The target is a bacterial plasmid stabilization protein: MIEIVWGPRFKRAYKKKLKQYPEIKQQLSAALNLFAKNPYHPLLKTHKLGGPLKWNYAFSLGYDLRVVFKFLDKEEVFLETIGTHEEVY

The starting nanobody, numbered sequentially like the target, is: EVQLVESGGGLVQPGGSLRLSCTTSTSININTLNGWYRQAPGKQRELVASILSNGLTYYADSMKGRFTISRDNARNTVFLEMNNLTTEDTAVYYCNAILFLGFFSSEDYWGQGTQVTVSS

Here is the predicted structure of the unmutated complex.
Amino acid sequence: MIEIVWGPRFKRAYKKKLKQYPEIKQQLSAALNLFAKNPYHPLLKTHKLGGPLKWNYAFSLGYDLRVVFKFLDKEEVFLETIGTHEEVY
Amino acid sequence: EVQLVESGGGLVQPGGSLRLSCTTSTSININTLNGWYRQAPGKQRELVASILSNGLTYYADSMKGRFTISRDNARNTVFLEMNNLTTEDTAVYYCNAILFLGFFSSEDYWGQGTQVTVSS
């Protein structure tokens, strides 16, 4: 199972998004449970990022929100931030 | 202790249609991922389709366009509509539910399965 570390920037961004969209708590709960079993679960739409974020990956929470993360090793990831397409890319 | 009961399986001719139902003993309007899997003789169990409580769906590539997953929260039931069936769709079909209880807590439940046989 994948261990998931919440980064400080992610925690701050999540708190802001939760105020705007209370429903993301349920969406994040589902996503993290799926991610821990398989980071590439099809519903997550996990993909590698490019450009200045080429060492990062993202998975989807809902229609426009995504979580940006990086692998620390094969079984551990670090959550960097959460935001819309425009906020992240 | 969540119980899942599948129904709607049976014998159908190639090109035919079936609708599978999976009724749960708990409300499906909580944070859940529901799915249909199948296992043919001598093969591994494979995901057919899944649906999140927020309505997002996923279909395995080979089922895309032929199968539809849906849910009726009032009846605590998840459906799989299967069209244009072929003999390669013959399998035991299982419904599955994952209940998301927190960021690090979930419960995974399976039904007993229902047989679908596509034969002339």
């Amino acid at each position: 199972m994948i261990e998931i570390v919440w980064g400080p920037r992610f925690k701050r961004a999540y708190k802001k998004k939760l105020k705007q969209y209370p429903e993301i708590k349920q969406q994040l709960s589902a996503a993290l449970n799926l991610f821990a079993k398989n980071p590439y679960h099809p519903l997550l739409k996990t993909h590698k990022l490019g450009g200045p974020l080429k060492w990062n990956y993202a998975f989807s929470l809902g229609y426009d929100l995504r979580v940006v993360f990086k692998f620390l090793d094969k079984e551990e990831v670090f959550l960097e931030t959460i935001g819309t397409h425009e906020e992240v890319y | 202790e969540v119980q899942l009961v599948e129904s709607g399986g049976g014998l159908v001719q190639p090109g035919g249609s079936l609708r599978l139902s999976c009724t749960t003993s708990t409300s499906i309007n909580i944070n859940t991922l529901n799915g249909w899997y199948r296992q043919a003789p001598g093969k591994q169990r494979e995901l057919v389709a899944s649906i999140l409580s927020n309505g997002l769906t996923y279909y395995a590539d080979s089922m895309k366009g032929r199968f539809t997953i849906s849910r009726d929260n009032a009846r605590n039931t998840v459906f799989l509509e299967m069209n244009n069936l072929t003999t390669e769709d013959t399998a035991v079909y299982y419904c599955n539910a994952i209940l998301f209880l927190g960021f690090f807590s979930s419960e995974d439940y399976w039904g007993q399965g229902t047989q679908v046989t596509v034969s002339s």

Every structure and binding outcome here is computed, not measured.

## Step 1: Positions 52, 100 and 102

The binder's Leu52 packs against target Leu43, its Phe100 against target Ala30, Asn33 and Leu34, and its Gly102 backbone hydrogen-bonds to target Ser29 and Asn33. Are p.Leu52Met, p.Phe100Met and p.Gly102Leu likely to make the binder stickier?

No, likely much less sticky, and no reliable pose emerges. Losing a flat ring or crowding the glycine site could be responsible, but the mutations cannot be separated.

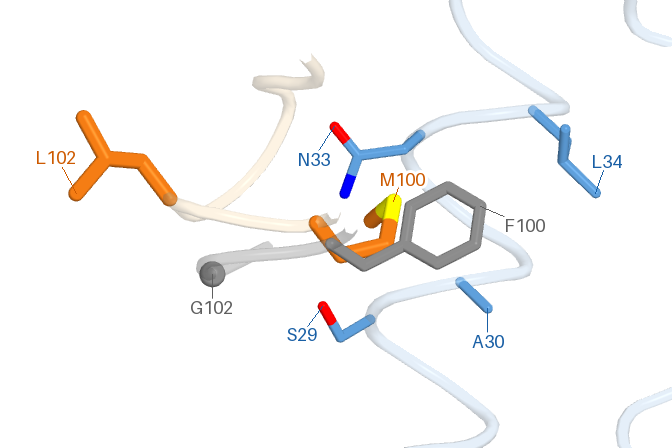
Old side chains are gray, new ones orange and target residues blue, with p.Phe100Met and p.Gly102Leu laid onto the baseline pose beside target Ser29, Ala30, Asn33 and Leu34. Dashes in these pictures mark polar contacts in a single prediction; the text follows the consensus of the predictions, so the two can differ.

## Step 2: Positions 56, 100 and 106

In the binder, Leu56 has no steady contact, Phe100 lies on the target helix carrying Asn33, and Ser106 grazes target Asn33 and Lys37. Will the target be bound less tightly after p.Leu56Phe, p.Phe100Tyr and p.Ser106Ala?

Yes, far less tightly, the prediction says. The binder's placement becomes uncertain, and no single mutation can be blamed.

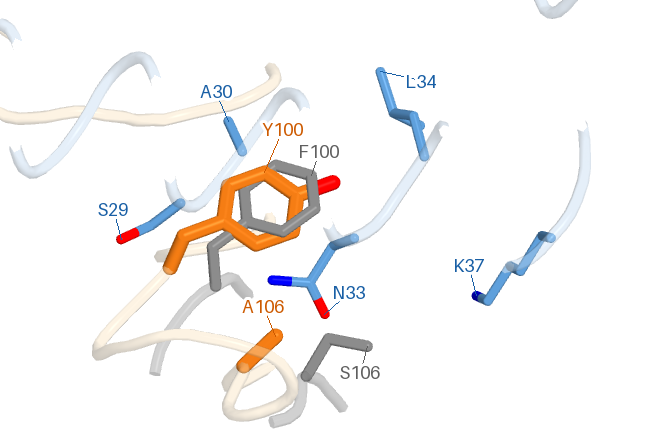
Mutations p.Phe100Tyr and p.Ser106Ala near target Ala30, Asn33, Leu34 and Lys37.

## Step 3: Positions 103 and 105

The binder's Phe103 nestles among target Trp6, Leu28, Ser29 and Leu32, while its Ser105 backbone hydrogen-bonds to target Asn33. Do p.Phe103Leu and p.Ser105Gln strengthen, weaken or preserve binding?

They weaken it greatly, by this estimate, leaving no dependable pose. Leucine may be too small for that largely hydrophobic patch, although glutamine could contribute.

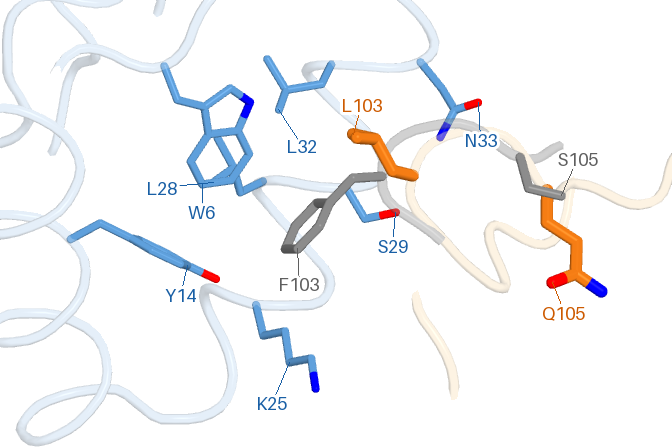
Mutations p.Phe103Leu and p.Ser105Gln with target Trp6, Leu28, Leu32 and Asn33.

## Step 4: Position 106

The binder's Ser106 only brushes target Asn33 and Lys37. True or false: p.Ser106Gly would cost some binding.

True, much of the predicted binding is lost, along with any trustworthy pose. Such light contacts hardly explain this; perhaps glycine makes the binder's CDR3 loop too flexible.

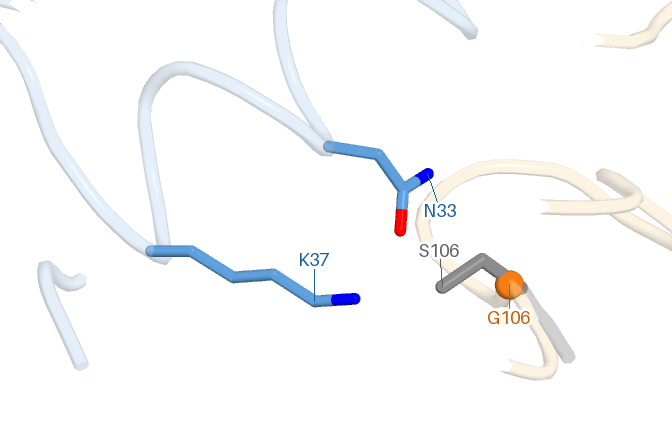
Mutation p.Ser106Gly beside target Asn33 and Lys37.

## Step 5: Position 106 again

The baseline still has Ser106 just within reach of target Lys37. Does p.Ser106Asp make this a weaker binder?

Yes, weaker in the model. Yet Asp106 forms a salt bridge with target Lys37, and binder Phe104 gains a backbone hydrogen bond to target Asn33 and packing on target Ala36. These gains do not explain the decline; stripping water from the charges may cost more than pairing them repays.

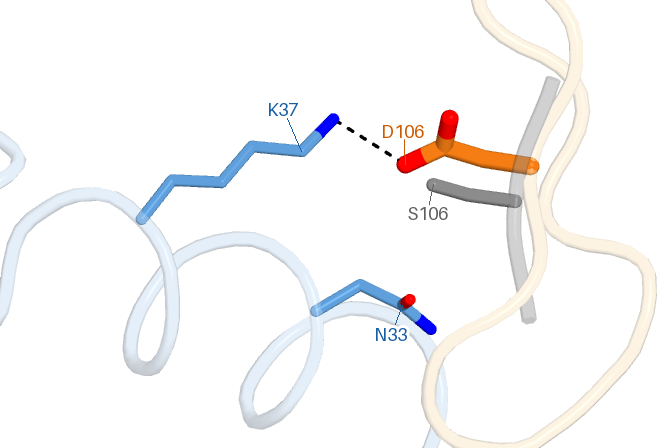
Mutation p.Ser106Asp with target Asn33 and Lys37.

## Step 6: Positions 103 and 105 again

The binder's Phe103 covers the patch around target Trp6, and its Ser105 backbone meets target Asn33. Is p.Phe103Leu with p.Ser105Asn a favourable change?

No, it is predicted to be strongly unfavourable, with no convincing pose. Sharing Leu103 with step 3 casts suspicion on the lost ring, though neither step isolates it.

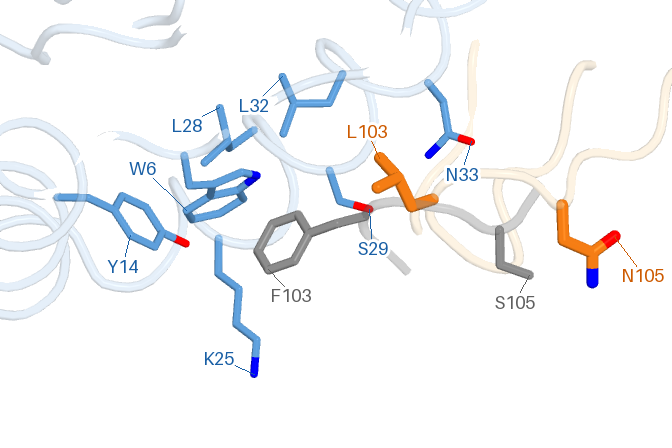
Mutations p.Phe103Leu and p.Ser105Asn near target Trp6, Leu28, Leu32 and Asn33.

## Step 7: Positions 56 and 104

The binder's Leu56, in CDR2, makes no lasting contact, and its Phe104 skims target Trp6 and Asn33. Are p.Leu56Arg and p.Phe104Thr likely to make it stickier?

Yes, likely stickier, and both enter the baseline. Arg56 packs against target Leu43 and hydrogen-bonds to its backbone, despite the like charge of target Lys45 nearby. Thr104 merely grazes target Asn33. Arginine's reach is a plausible explanation, but the credit belongs to the pair.

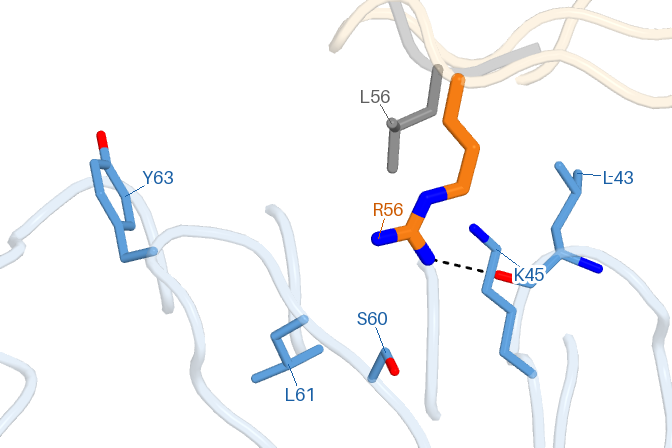
Mutation p.Leu56Arg near target Leu43, Lys45 and Ser60.

## Step 8: Position 53

The binder's Ser53, in CDR2, has no consistent partner on the target. Will the target be bound less tightly after p.Ser53Asn?

Yes, the model expects a much looser hold. Asn53 hydrogen-bonds to the backbone of target Gln26, but binder Asn31 loses its own bond there, and binder Phe100 comes off target Leu34. The newcomer seems to displace useful contacts.

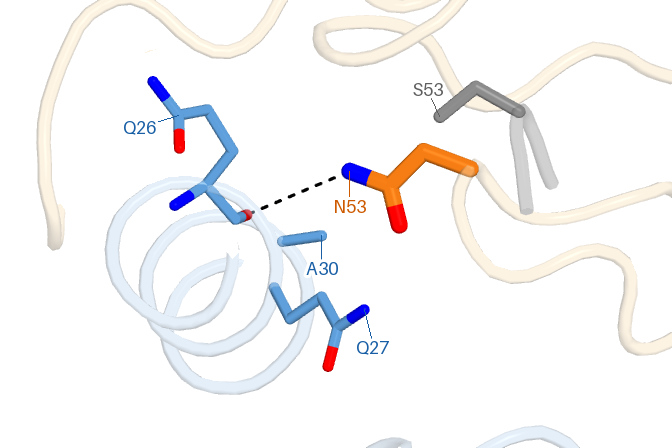
Mutation p.Ser53Asn beside target Gln26, Gln27 and Ala30.

## Step 9: Positions 56, 103 and 106

The binder's Arg56 holds target Leu43, its Phe103 covers the target's Trp6 patch and now bonds through its backbone to target Asn33, and its Ser106 lies at the margin. What is your best estimate for p.Arg56Met, p.Phe103Leu and p.Ser106Gly: stronger, weaker or preserved binding?

Far weaker, by this estimate, and the pose is unresolved. Gly106 was already costly alone, so we learn little about the others.

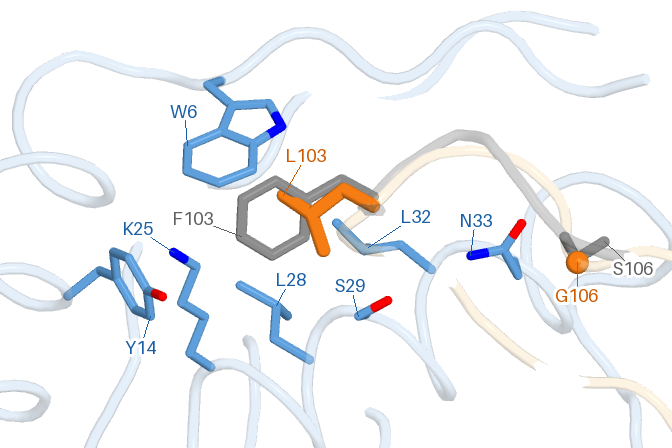
Mutations p.Phe103Leu and p.Ser106Gly laid onto the baseline pose near target Trp6, Leu32 and Asn33.

## Step 10: Positions 33 and 104

The binder's Leu33, in CDR1, rests against target Leu43, while its Thr104 scarcely reaches target Asn33. True or false: p.Leu33Gln and p.Thr104Arg would cost binding.

True, the predicted loss is large, and the binder finds no settled position. A polar amide may suit the target's leucine poorly, though Arg104 remains a suspect.

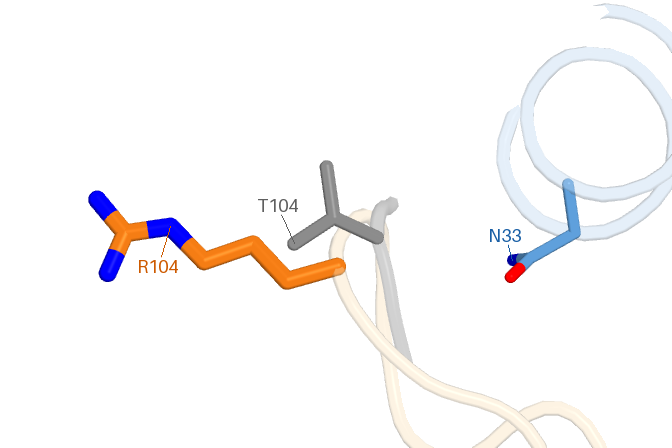
Mutation p.Thr104Arg laid onto the baseline pose beside target Asn33.

## Step 11: Position 103

The binder's Phe103 packs against target Trp6, Leu28, Ser29 and Leu32. Does p.Phe103His make this a weaker binder?

Yes, far weaker by prediction, with no credible pose. This mutation stands alone, so the position clearly matters. Histidine is smaller and more polar; together with the leucine variants, it suggests that the patch needs both size and hydrophobicity.

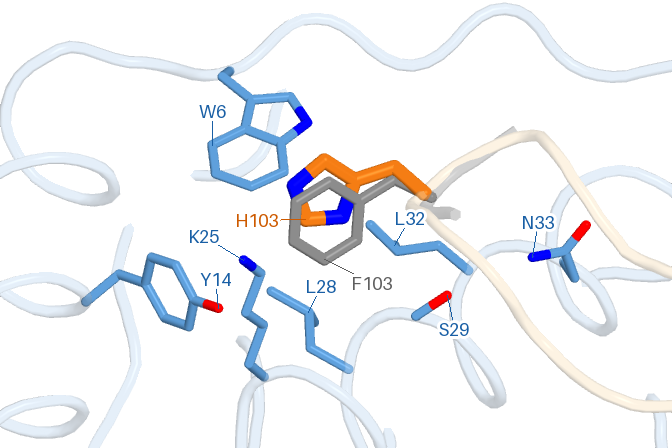
Mutation p.Phe103His among target Trp6, Leu28, Ser29 and Leu32.

## Step 12: Position 102

The binder's Gly102 uses its backbone to hydrogen-bond with target Ser29 and Asn33. Would you call p.Gly102Pro favourable?

No, the model finds it very unfavourable and cannot place the binder reliably. Proline lacks an amide hydrogen and restricts the backbone, either of which could spoil this close approach to the helix.

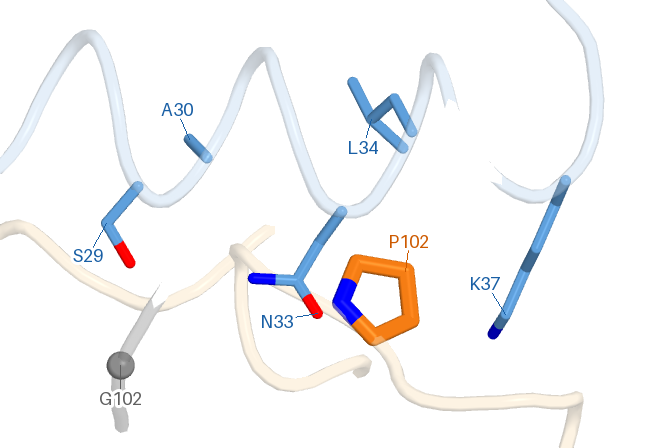
Mutation p.Gly102Pro laid onto the baseline pose near target Ser29 and Asn33.

## Step 13: Positions 31 and 104

The binder's Asn31 packs on target Gln26 and hydrogen-bonds to its backbone; binder Thr104 only brushes target Asn33. Are p.Asn31Arg and p.Thr104Tyr likely to make the binder stickier?

No, likely far less sticky, and the pose is in doubt. Arginine may be too long to reproduce the asparagine's bond, but tyrosine's part is unknown.

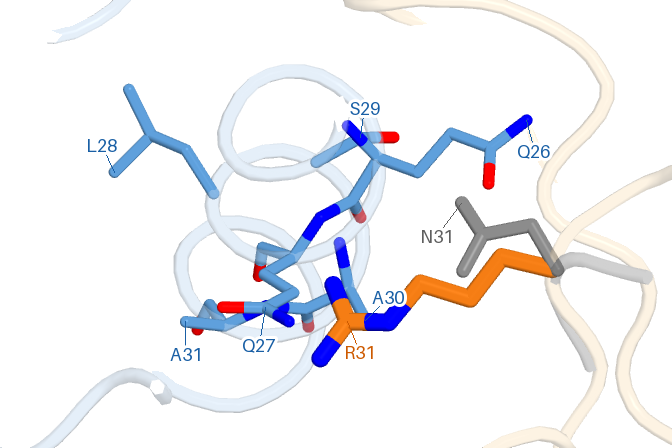
Mutation p.Asn31Arg laid onto the baseline pose beside target Gln26, Gln27 and Ala30.

## Step 14: Positions 56 and 106

The binder's Arg56 bonds to the backbone of target Leu43, and its Ser106 skims target Asn33 and Lys37. Will the target be held less tightly after p.Arg56Trp and p.Ser106Tyr?

Yes, much less tightly in the prediction, with no firm pose. Either rigid ring might fit badly where a flexible or small polar side chain sat.

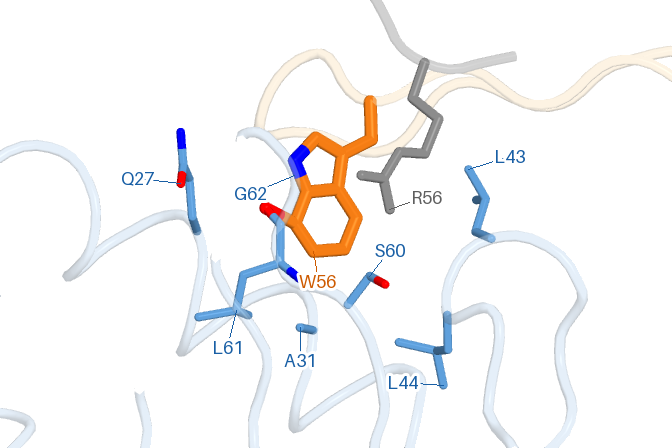
Mutation p.Arg56Trp near target Leu43, Ser60, Leu61 and Gly62.

## Step 15: Position 105

The binder's Ser105 hydrogen-bonds to target Asn33 through its backbone. Does p.Ser105Arg strengthen, weaken or preserve binding?

It strengthens binding, by this estimate, and joins the baseline. Arg105 keeps the same bond and shows no new contact, so the contacts leave the gain unexplained. Room for arginine also makes Leu103 the likelier culprit in steps 3 and 6.

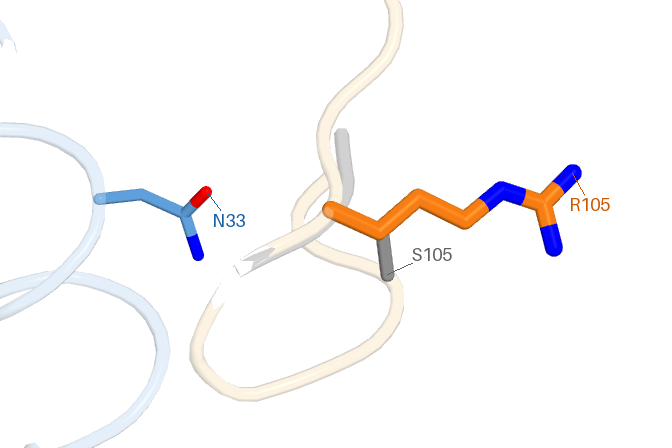
Mutation p.Ser105Arg beside target Asn33.

## Step 16: Position 53 again

Binder Ser53 still lacks a steady contact, now in a baseline carrying Arg105. True or false: p.Ser53Asn would cost binding here.

True, predicted binding again falls sharply. Asn53 takes the target Gln26 backbone bond from binder Asn31, and binder Phe100 leaves target Leu34. Binder Leu52, Asn54 and Arg56 gain packing on target Leu34, Gln27 and Lys45 respectively, which apparently cannot compensate.

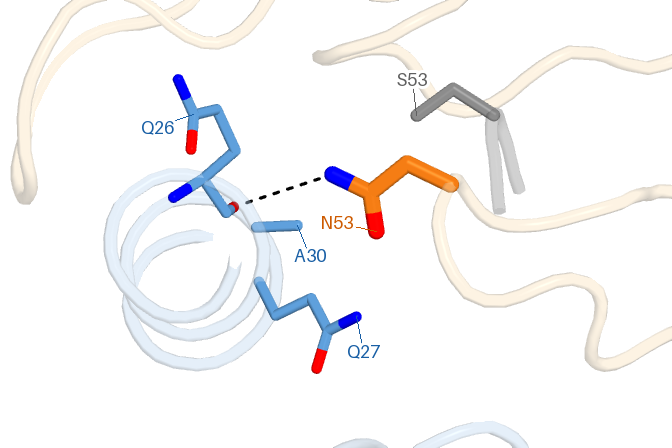
Mutation p.Ser53Asn with target Gln26, Gln27 and Ala30.

## Step 17: Positions 32, 57 and 102

In the binder, Thr32 has no stable contact, Thr57 grazes target Leu43, and the Gly102 backbone bonds to target Ser29 and Asn33. Do p.Thr32Val, p.Thr57Ile and p.Gly102Ser make this a weaker binder?

No, a stronger one in the model, and all three enter the baseline. Val32 and Ile57 engage no more than their predecessors, and Ser102 keeps only the bond to target Asn33. Binder Ser106 now packs on that asparagine, while binder Leu52 and Arg56 stop packing on target Leu43. The binder may sit slightly differently, but these contacts do not identify a cause.

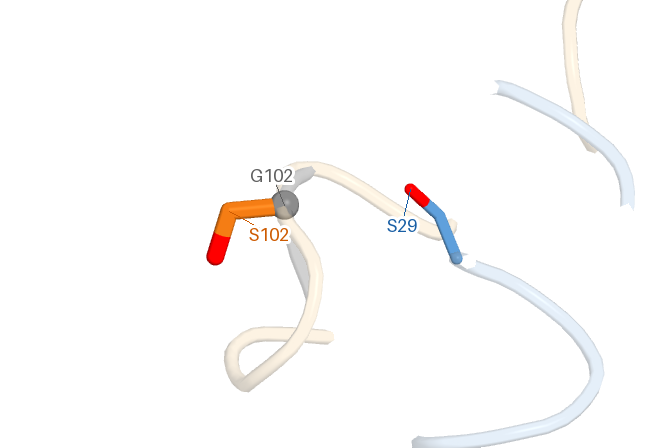
Mutation p.Gly102Ser beside target Ser29.

## Step 18: Position 100

The binder's Phe100 spans target Ala30, Asn33 and Leu34. Is p.Phe100Thr a favourable change?

No, it is predicted to be highly unfavourable, and no reliable pose remains. Threonine probably cannot cover this helix face. Methionine and tyrosine also fared badly here, though alongside other mutations.

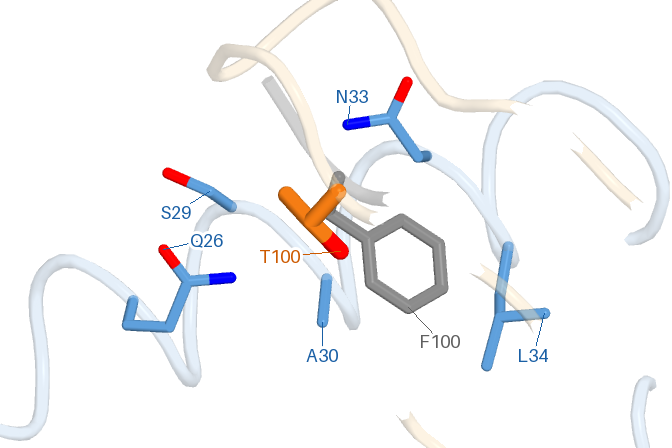
Mutation p.Phe100Thr against target Ala30, Asn33 and Leu34.

## Step 19: Positions 31, 50 and 56

Binder Asn31 bonds to target Gln26, and binder Ser50 brushes target Leu43. Binder Arg56 now hydrogen-bonds to target Ser60 as well as the Leu43 backbone, and packs on target Gly62. Are p.Asn31Trp, p.Ser50Phe and p.Arg56His likely to make the binder stickier?

No, likely much less sticky, with an uncertain pose. Lost hydrogen bonds or crowding by the rings could each explain it.

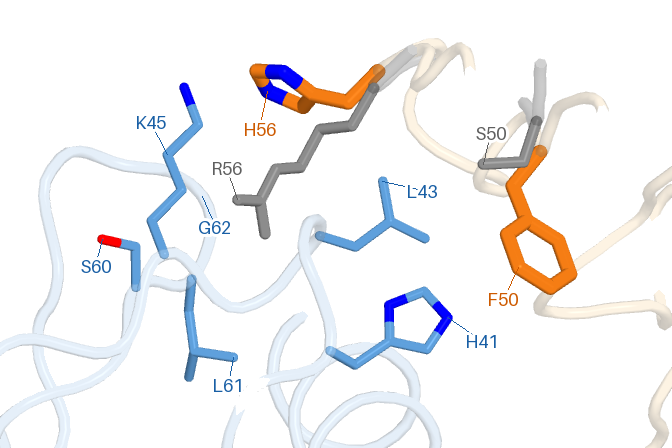
Mutations p.Arg56His and p.Ser50Phe near target Leu43, Lys45, Ser60 and Gly62.

## What the predictions favor

The best design is the baseline from step 17, carrying p.Thr32Val, p.Leu56Arg, p.Thr57Ile, p.Gly102Ser, p.Phe104Thr and p.Ser105Arg. It is predicted to bind far better than the start, with a confidently modelled interface.

Its sequence is: EVQLVESGGGLVQPGGSLRLSCTTSTSININVLNGWYRQAPGKQRELVASILSNGRIYYADSMKGRFTISRDNARNTVFLEMNNLTTEDTAVYYCNAILFLSFTRSEDYWGQGTQVTVSS

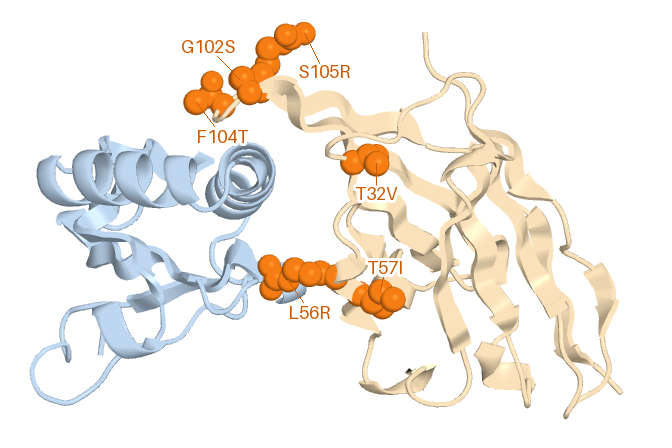
The final complex shows the target in pale blue, the binder in pale orange and the changed side chains as orange spheres.

The predictions favor two phenylalanines in the binder's CDR3: Phe100 on target Ala30, Asn33 and Leu34, and Phe103 against target Trp6, Lys25, Leu28, Ser29 and Leu32. Target Asn33 takes backbone hydrogen bonds from binder positions 102, 103 and 105. Around these bonds, the model prefers small, non-proline residues at 102, arginine at 105 and serine at 106, while binder Asp108 forms a salt bridge with target Lys37.

Elsewhere, the favored binder keeps Asn31 bonded to target Gln26, hydrophobic Leu33 on target Leu34 and Leu43, and Tyr58 on target Pro42 and Leu43. Its long, hydrogen-bonding Arg56 reaches target Leu43 and Ser60. Support for these choices is less direct, since none is tested alone.

The predictions argue against shrinking either phenylalanine or making it polar, and against proline at 102, glycine or aspartate at 106, and asparagine at 53. On this target, a new hydrogen bond or salt bridge is no guarantee of better predicted binding, particularly when it displaces an existing contact.